Biochemist: The target is a galectin from ray-finned fish (Actinopterygii), with this sequence: MTSNVLIQNMAFKPGQVMKIKGTVAEETCSFAFNLGKDSQEYSLHFNPRFNEHGDSQTIVCNSMSDGVWGEEHRDSEFPFELGKETKVYITYQNDAFEIKLTNDHVVKFPNRYGNQTLNHLAVDGGFKMISFKVL

The starting binder is a nanobody, numbered sequentially along its chain: QVQLQESGGGLVQAGGSLRLSCAVSGITVSDNAMYWYRQAPGKQRELVAIILIDGVIAYADSAKGRFTISRDNTKNTVYLQMDNLKPEDTAVYYCNAFWRNRDYWGQGTQVTVSS

Co-folded model of the target and the binder:
């Protein structure tokens, strides 16, 4: 079972931290958090891949504008497990996003589109969201 | 002993409204994320709306602007108000909870929207 959850109007600004808690599906190839201005501009695409596009247990991050993806950043530290609950903290900074995982590993991805207020979070793939908070 | 029971479905003309209810026992709706899903014939079950533990609400694109999820903590009940219904909204609607690493589902309530 896959779901596409959309949260809007959260007014996420530089200096804030977003906490997302949920459960990874028992069987999924990947899940993604698409954080941005709207559905056409993702300042952060955070995509843990269990087995997708030739990737095994790899976190892929990118940005997108008008359907055009930027340069991928990849991280092999992979604290996600199928069927398990997890927490992700996303810190929005002037020059980067810092994504803190349950093993205290931090994935860093550049802020390519400036310090705008982000009002769009789409959650795709095998992730069932349980709680969401801007701290 | 977690039980979810949906009600409020039925036959309605396009443009009409229905309010679905999900009576919950065995868990507290204010302490748990609660979900509405639907399944049309021949299609996979799809998410419609979520009310999260912290009260944050999210909708699928197909439901945005027309459906409203809410809960009544004193009645331990979750609602789905469906307005401006369209024939493509025809489906069995399911209430869902995730608790202690398990999904719990109601038996569903049929919504049929005629043109």

Structural biologist: Every structure and outcome here reflects how a computational model sees the interface, and none is a laboratory measurement.

Biochemist: In the binder's CDR2, V56 rests against target F132, and A58 grazes target V5, L6 and I7. Does V56E+A58L strengthen binding?

Structural biologist: No, predicted binding gets much weaker, and the binder has no reliable placement. A charge beside an aromatic ring or extra bulk at 58 could be responsible, but this pair cannot separate them.

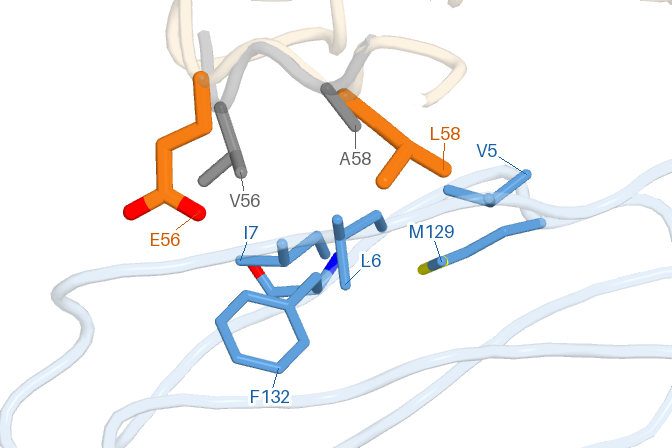
V56E+A58L laid onto the earlier pose near target V5, L6, I7, M129 and F132, with old side chains gray, new ones orange and target residues blue. Throughout, dashed lines are the polar contacts of just the one model drawn; the discussion ignores those that don't recur across predictions.

Biochemist: Binder Y59, also in CDR2, only brushes target L6. Would you expect Y59D to help engagement?

Structural biologist: No, it should hinder it severely, with no dependable complex predicted. So light a contact does not explain that. Perhaps the ring supports the nanobody's own structure.

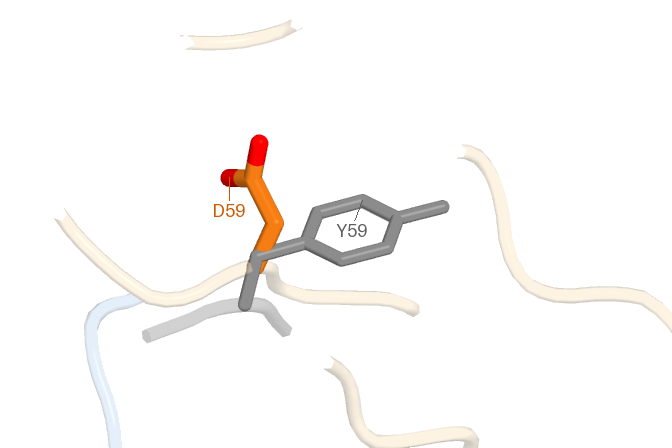
Y59D, with no target residue close enough to draw.

Biochemist: Binder I53 in CDR2 lies against target I130, and their backbones share a hydrogen bond. A58 skims target V5 to I7. Is I53L+A58L a weaker or stronger partner?

Structural biologist: Far weaker, the prediction says, and its position is uncertain. Both failed pairs contain A58L, which makes that mutation the suspect.

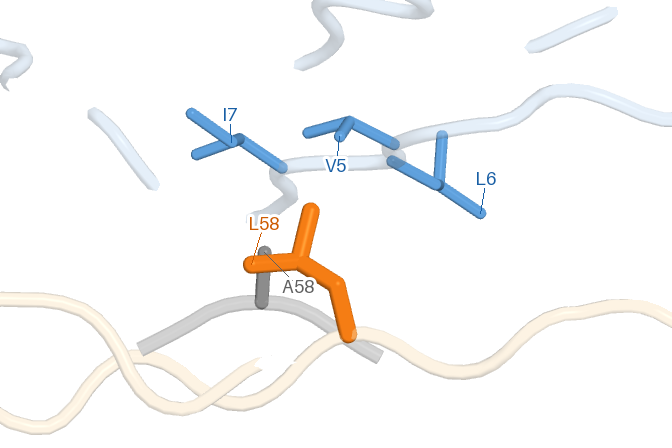
A58L beside target V5, L6 and I7.

Biochemist: Tell me whether A58L alone, at that same light contact, leaves binding better or worse than the starting design.

Structural biologist: Much worse in the model, again without a settled pose. A58L is enough to sink either pair, so its companions remain unjudged. I infer that leucine has too little room against this target strand.

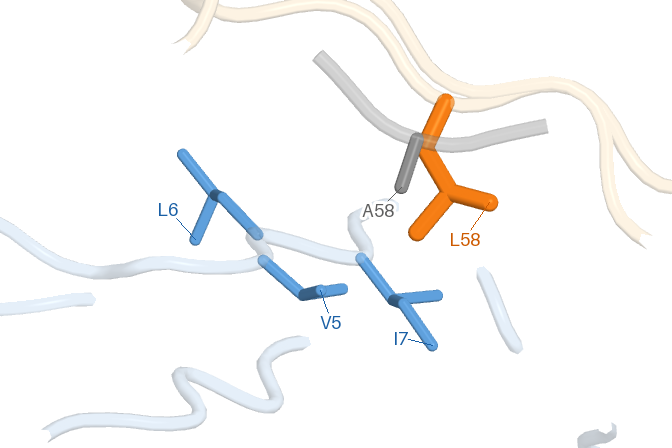
A58L on its own, near target V5, L6 and I7.

Biochemist: Back to binder V56, which leans on target F132. Does V56I strengthen binding?

Structural biologist: No, computed binding drops sharply and the docking becomes unreliable. Isoleucine is similarly hydrophobic and only one carbon larger, which suggests a tight size limit.

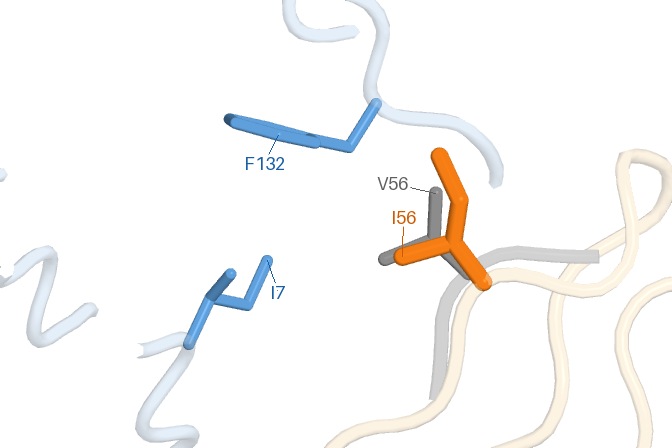
V56I laid onto the earlier pose, near target I7 and F132.

Biochemist: In CDR3, binder F98 sits against target T23, K128 and I130. Would you expect F98L to help engagement?

Structural biologist: Yes, it is predicted to help greatly, and this variant becomes the current lead. L98 keeps only the I130 contact. Elsewhere, binder V56 gains target I7, while framework R45 and W105 leave target M1. The smaller hydrophobic side chain may let the binder seat better on the strands, even though it touches less itself.

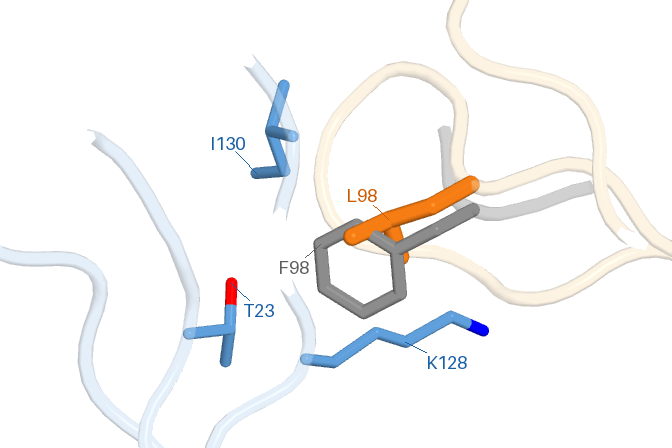
F98L with target T23, K128 and I130.

Biochemist: On that lead, binder I53 still has its backbone hydrogen bond and packing with target I130. Is I53V a weaker or stronger partner?

Structural biologist: Apparently neither, as modelled, so we keep isoleucine. V53 only grazes I130, the hydrogen bond disappears, and binder D54 stops packing against target S131. Those contacts seem dispensable here.

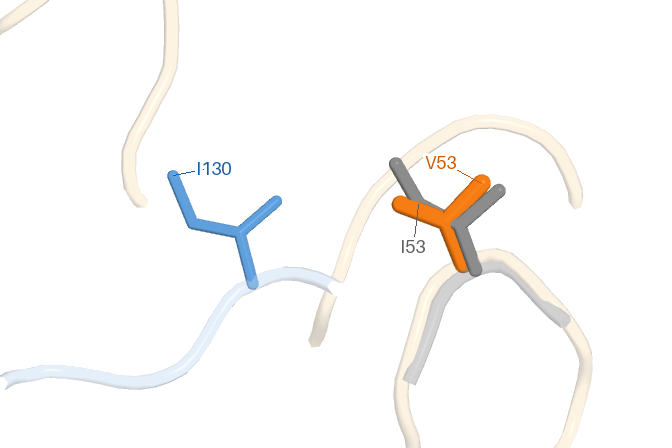
I53V next to target I130.

Biochemist: Binder Y35 in CDR1 lies along target K128 and hydrogen-bonds to the backbone of M129. Binder Y59 now shares a backbone hydrogen bond with target L6. Tell me whether Y35V+Y59F binds better or worse than the current lead.

Structural biologist: Far worse by prediction, with no trustworthy arrangement. Valine lacks both the reach and the hydroxyl of Y35, whereas phenylalanine could still make the backbone bond at 59. That points toward Y35V, though the pair cannot establish it.

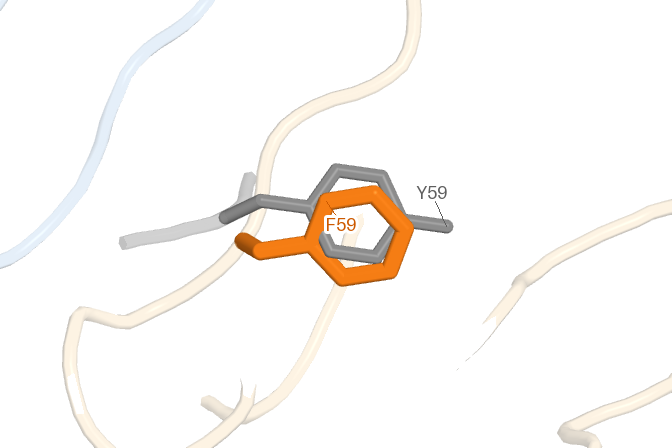
Y59F, with no target residue near enough to show.

Biochemist: Binder D54 in CDR2 touches target S131 and hydrogen-bonds to the backbone of F132. Does D54M strengthen binding?

Structural biologist: No, predicted binding is much weaker, and the model cannot place the binder with confidence. Methionine is a poor hydrogen-bond partner, and this strand edge probably needs a polar group.

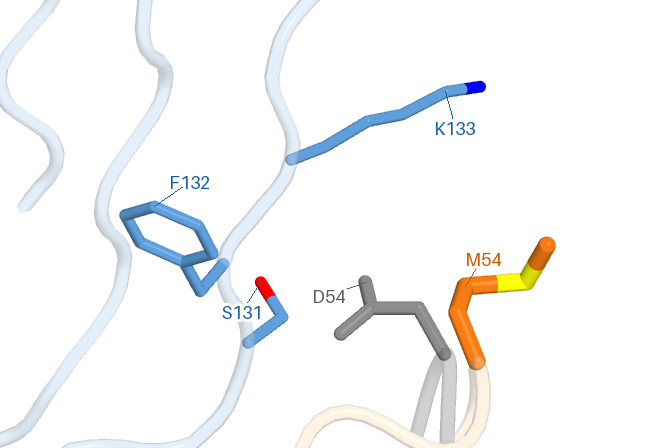
D54M laid onto the earlier pose, near target S131, F132 and K133.

Biochemist: Binder A58 still skims target V5, L6 and I7. Would you expect A58K to help engagement?

Structural biologist: No, it should hinder it badly, as no convincing complex emerges from the prediction. Lysine and leucine differ in charge but both outsize alanine, so crowding is the simplest shared explanation.

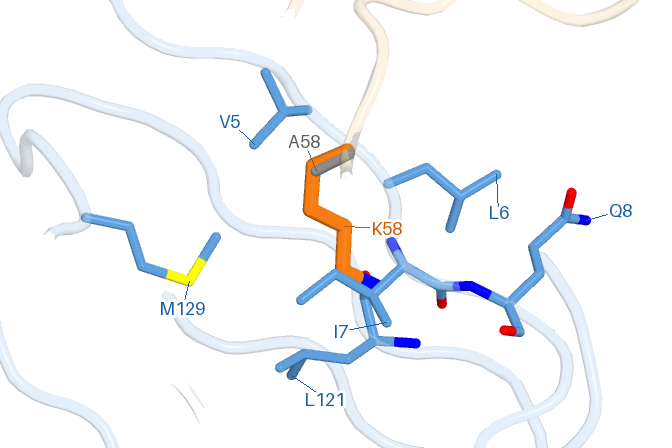
A58K laid onto the earlier pose, among target V5, L6, I7, Q8, L121 and M129.

Biochemist: In the current lead, binder V56 contacts both I7 and F132 of the target. Is V56T a weaker or stronger partner?

Structural biologist: Neither, the model suggests, and valine stays. T56 keeps both contacts, although binder I53 loses its hold on target I130 and binder D54 its packing on S131. Threonine has nearly valine's shape. Given the V56I result, size seems to matter more here than strict hydrophobicity.

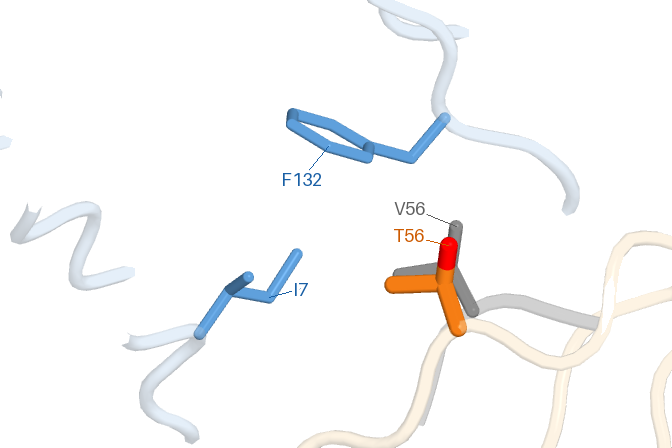
V56T beside target I7 and F132.

Biochemist: Binder N96 in CDR3 hydrogen-bonds to target K128, while Y35 packs along that lysine and bonds to the M129 backbone. Tell me whether Y35W+N96D leaves binding better or worse.

Structural biologist: Much worse, as computed. D96 forms a salt bridge with K128 and W35 still lies against it, but the bond to M129 is gone, as is binder D54's packing on target S131. Losing the tyrosine hydroxyl may be the cost, though neither mutation is isolated. A new salt bridge does not guarantee a better interface.

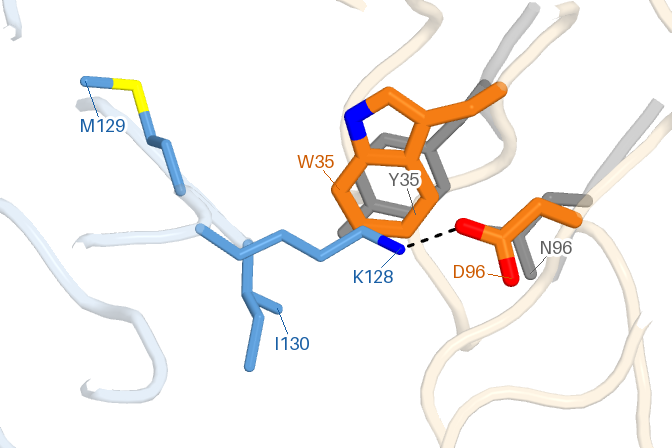
Y35W+N96D with target K128, M129 and I130.

Biochemist: Take binder Y59, with its backbone bond to target L6, and N96, with its bond to target K128. Does Y59W+N96F strengthen binding?

Structural biologist: No, it is predicted to weaken greatly, leaving the pose in doubt. Phenylalanine removes a hydrogen-bond partner for the lysine, and both replacements add bulk. Either could be at fault.

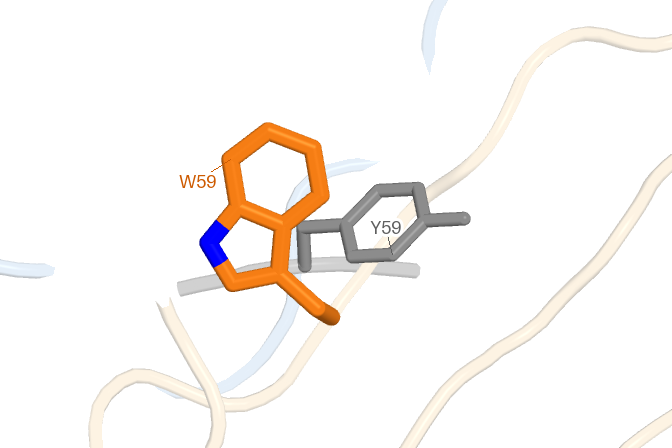
Y59W, with no target residue within drawing range.

Biochemist: Return to binder D54, against target S131 and bonded to the F132 backbone. Would you expect D54E to help engagement?

Structural biologist: Yes, the prediction shows a clear gain, so D54E joins F98L in the current lead. E54 keeps the backbone bond, adds a hydrogen bond to S131, and lies against S131, F132 and K133, while binder L52 loses contact with S131. The extra carbon probably carries the carboxylate to more partners. Methionine also offers length, so length alone seems insufficient.

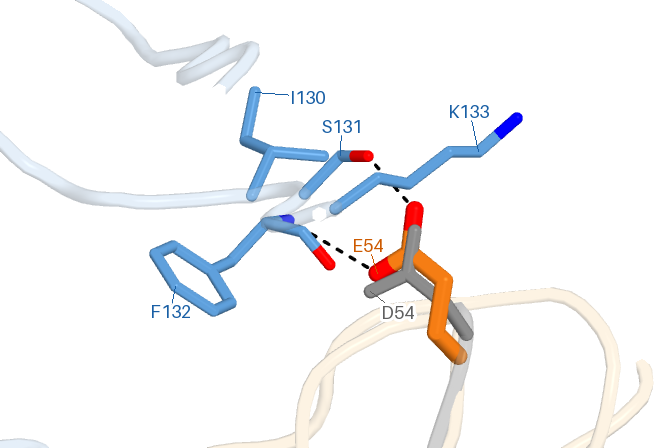
D54E with target I130, S131, F132 and K133.

Biochemist: Binder I50 in CDR2 rests on target V5. Is I50L a weaker or stronger partner?

Structural biologist: Weaker, it appears from the model, so I50 stays. L50 still touches V5, but binder A58 loses its packing there and Y59 loses its backbone bond to target L6. Binder L52 regains target S131, and binder K64 and N101 hydrogen-bond to target Q8 and the G83 backbone, respectively, without compensating. The changed branching may nudge the binder off the V5 strand.

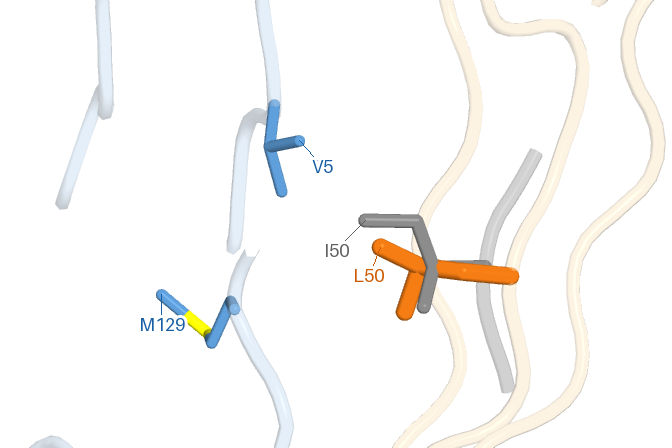
I50L near target V5 and M129.

Biochemist: Tell me whether Y35V alone, replacing the binder tyrosine that meets target K128 and the M129 backbone, leaves binding better or worse.

Structural biologist: Far worse in the prediction, with no stable placement. Y35V could therefore explain its earlier pair, leaving Y59F unjudged. Neither valine nor tryptophan has a hydroxyl, which fits the idea that the bond to M129 matters.

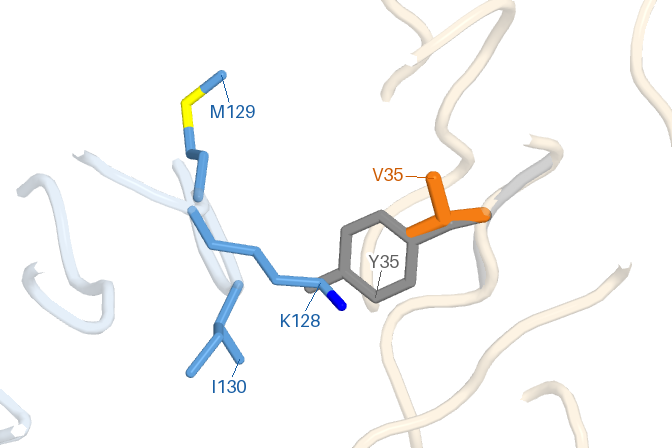
Y35V laid onto the earlier pose, near target K128, M129 and I130.

Biochemist: Binder I57 in CDR2 lightly touches target L6 and I7, and A58 now sits against target V5. Does I57T+A58G strengthen binding?

Structural biologist: Yes, predicted binding is plainly stronger, and this becomes the current lead. T57 still just brushes L6 and I7, G58 only skims V5 to I7, and binder framework L47 loses V5. The contacts do not explain the gain. Glycine may relieve crowding, consistent with the leucine and lysine results, but I57T could equally deserve the credit.

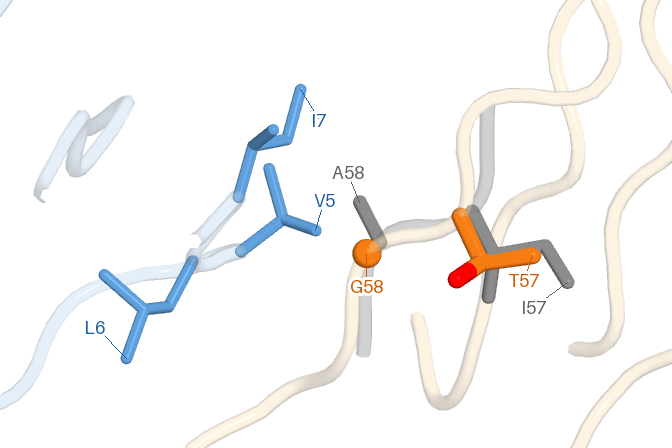
I57T+A58G beside target V5, L6 and I7.

Biochemist: Which design comes out best overall?

Structural biologist: The one carrying D54E+I57T+A58G+F98L, which has a confidently modelled interface and is predicted to bind far better than the start. Its sequence is: QVQLQESGGGLVQAGGSLRLSCAVSGITVSDNAMYWYRQAPGKQRELVAIILIEGVTGYADSAKGRFTISRDNTKNTVYLQMDNLKPEDTAVYYCNALWRNRDYWGQGTQVTVSS

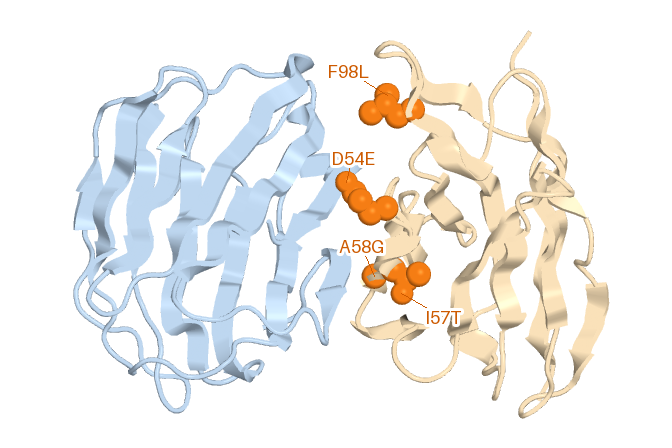
The whole final complex, with the target pale blue, the binder pale orange and side chains that differ from the start as orange spheres.

Biochemist: So what does this target want from a binder?

Structural biologist: The predictions favor a close fit along two target strands, V5 to I7 and K128 to K133. Around target K128, they favor binder Y35, whose hydroxyl can reach the M129 backbone, with N96 hydrogen-bonding to the lysine and D103 forming a salt bridge. Target I130 is covered by hydrophobic binder residues A33, L52, I53 and L98. Leucine beats phenylalanine at 98, and valine is tolerated at 53. Toward target S131 to K133, binder position 54 does best with a carboxylate, glutamate over aspartate.

Along the other strand, the predictions favor isoleucine at binder position 50, a valine-sized residue at 56, and very little bulk at 58, where glycine does well together with T57. Y59 is best kept, with its backbone paired to target L6. They disfavor larger side chains at 56 and 58, leucine at 50, methionine at 54, aspartate at 59, and giving up the tyrosine at 35.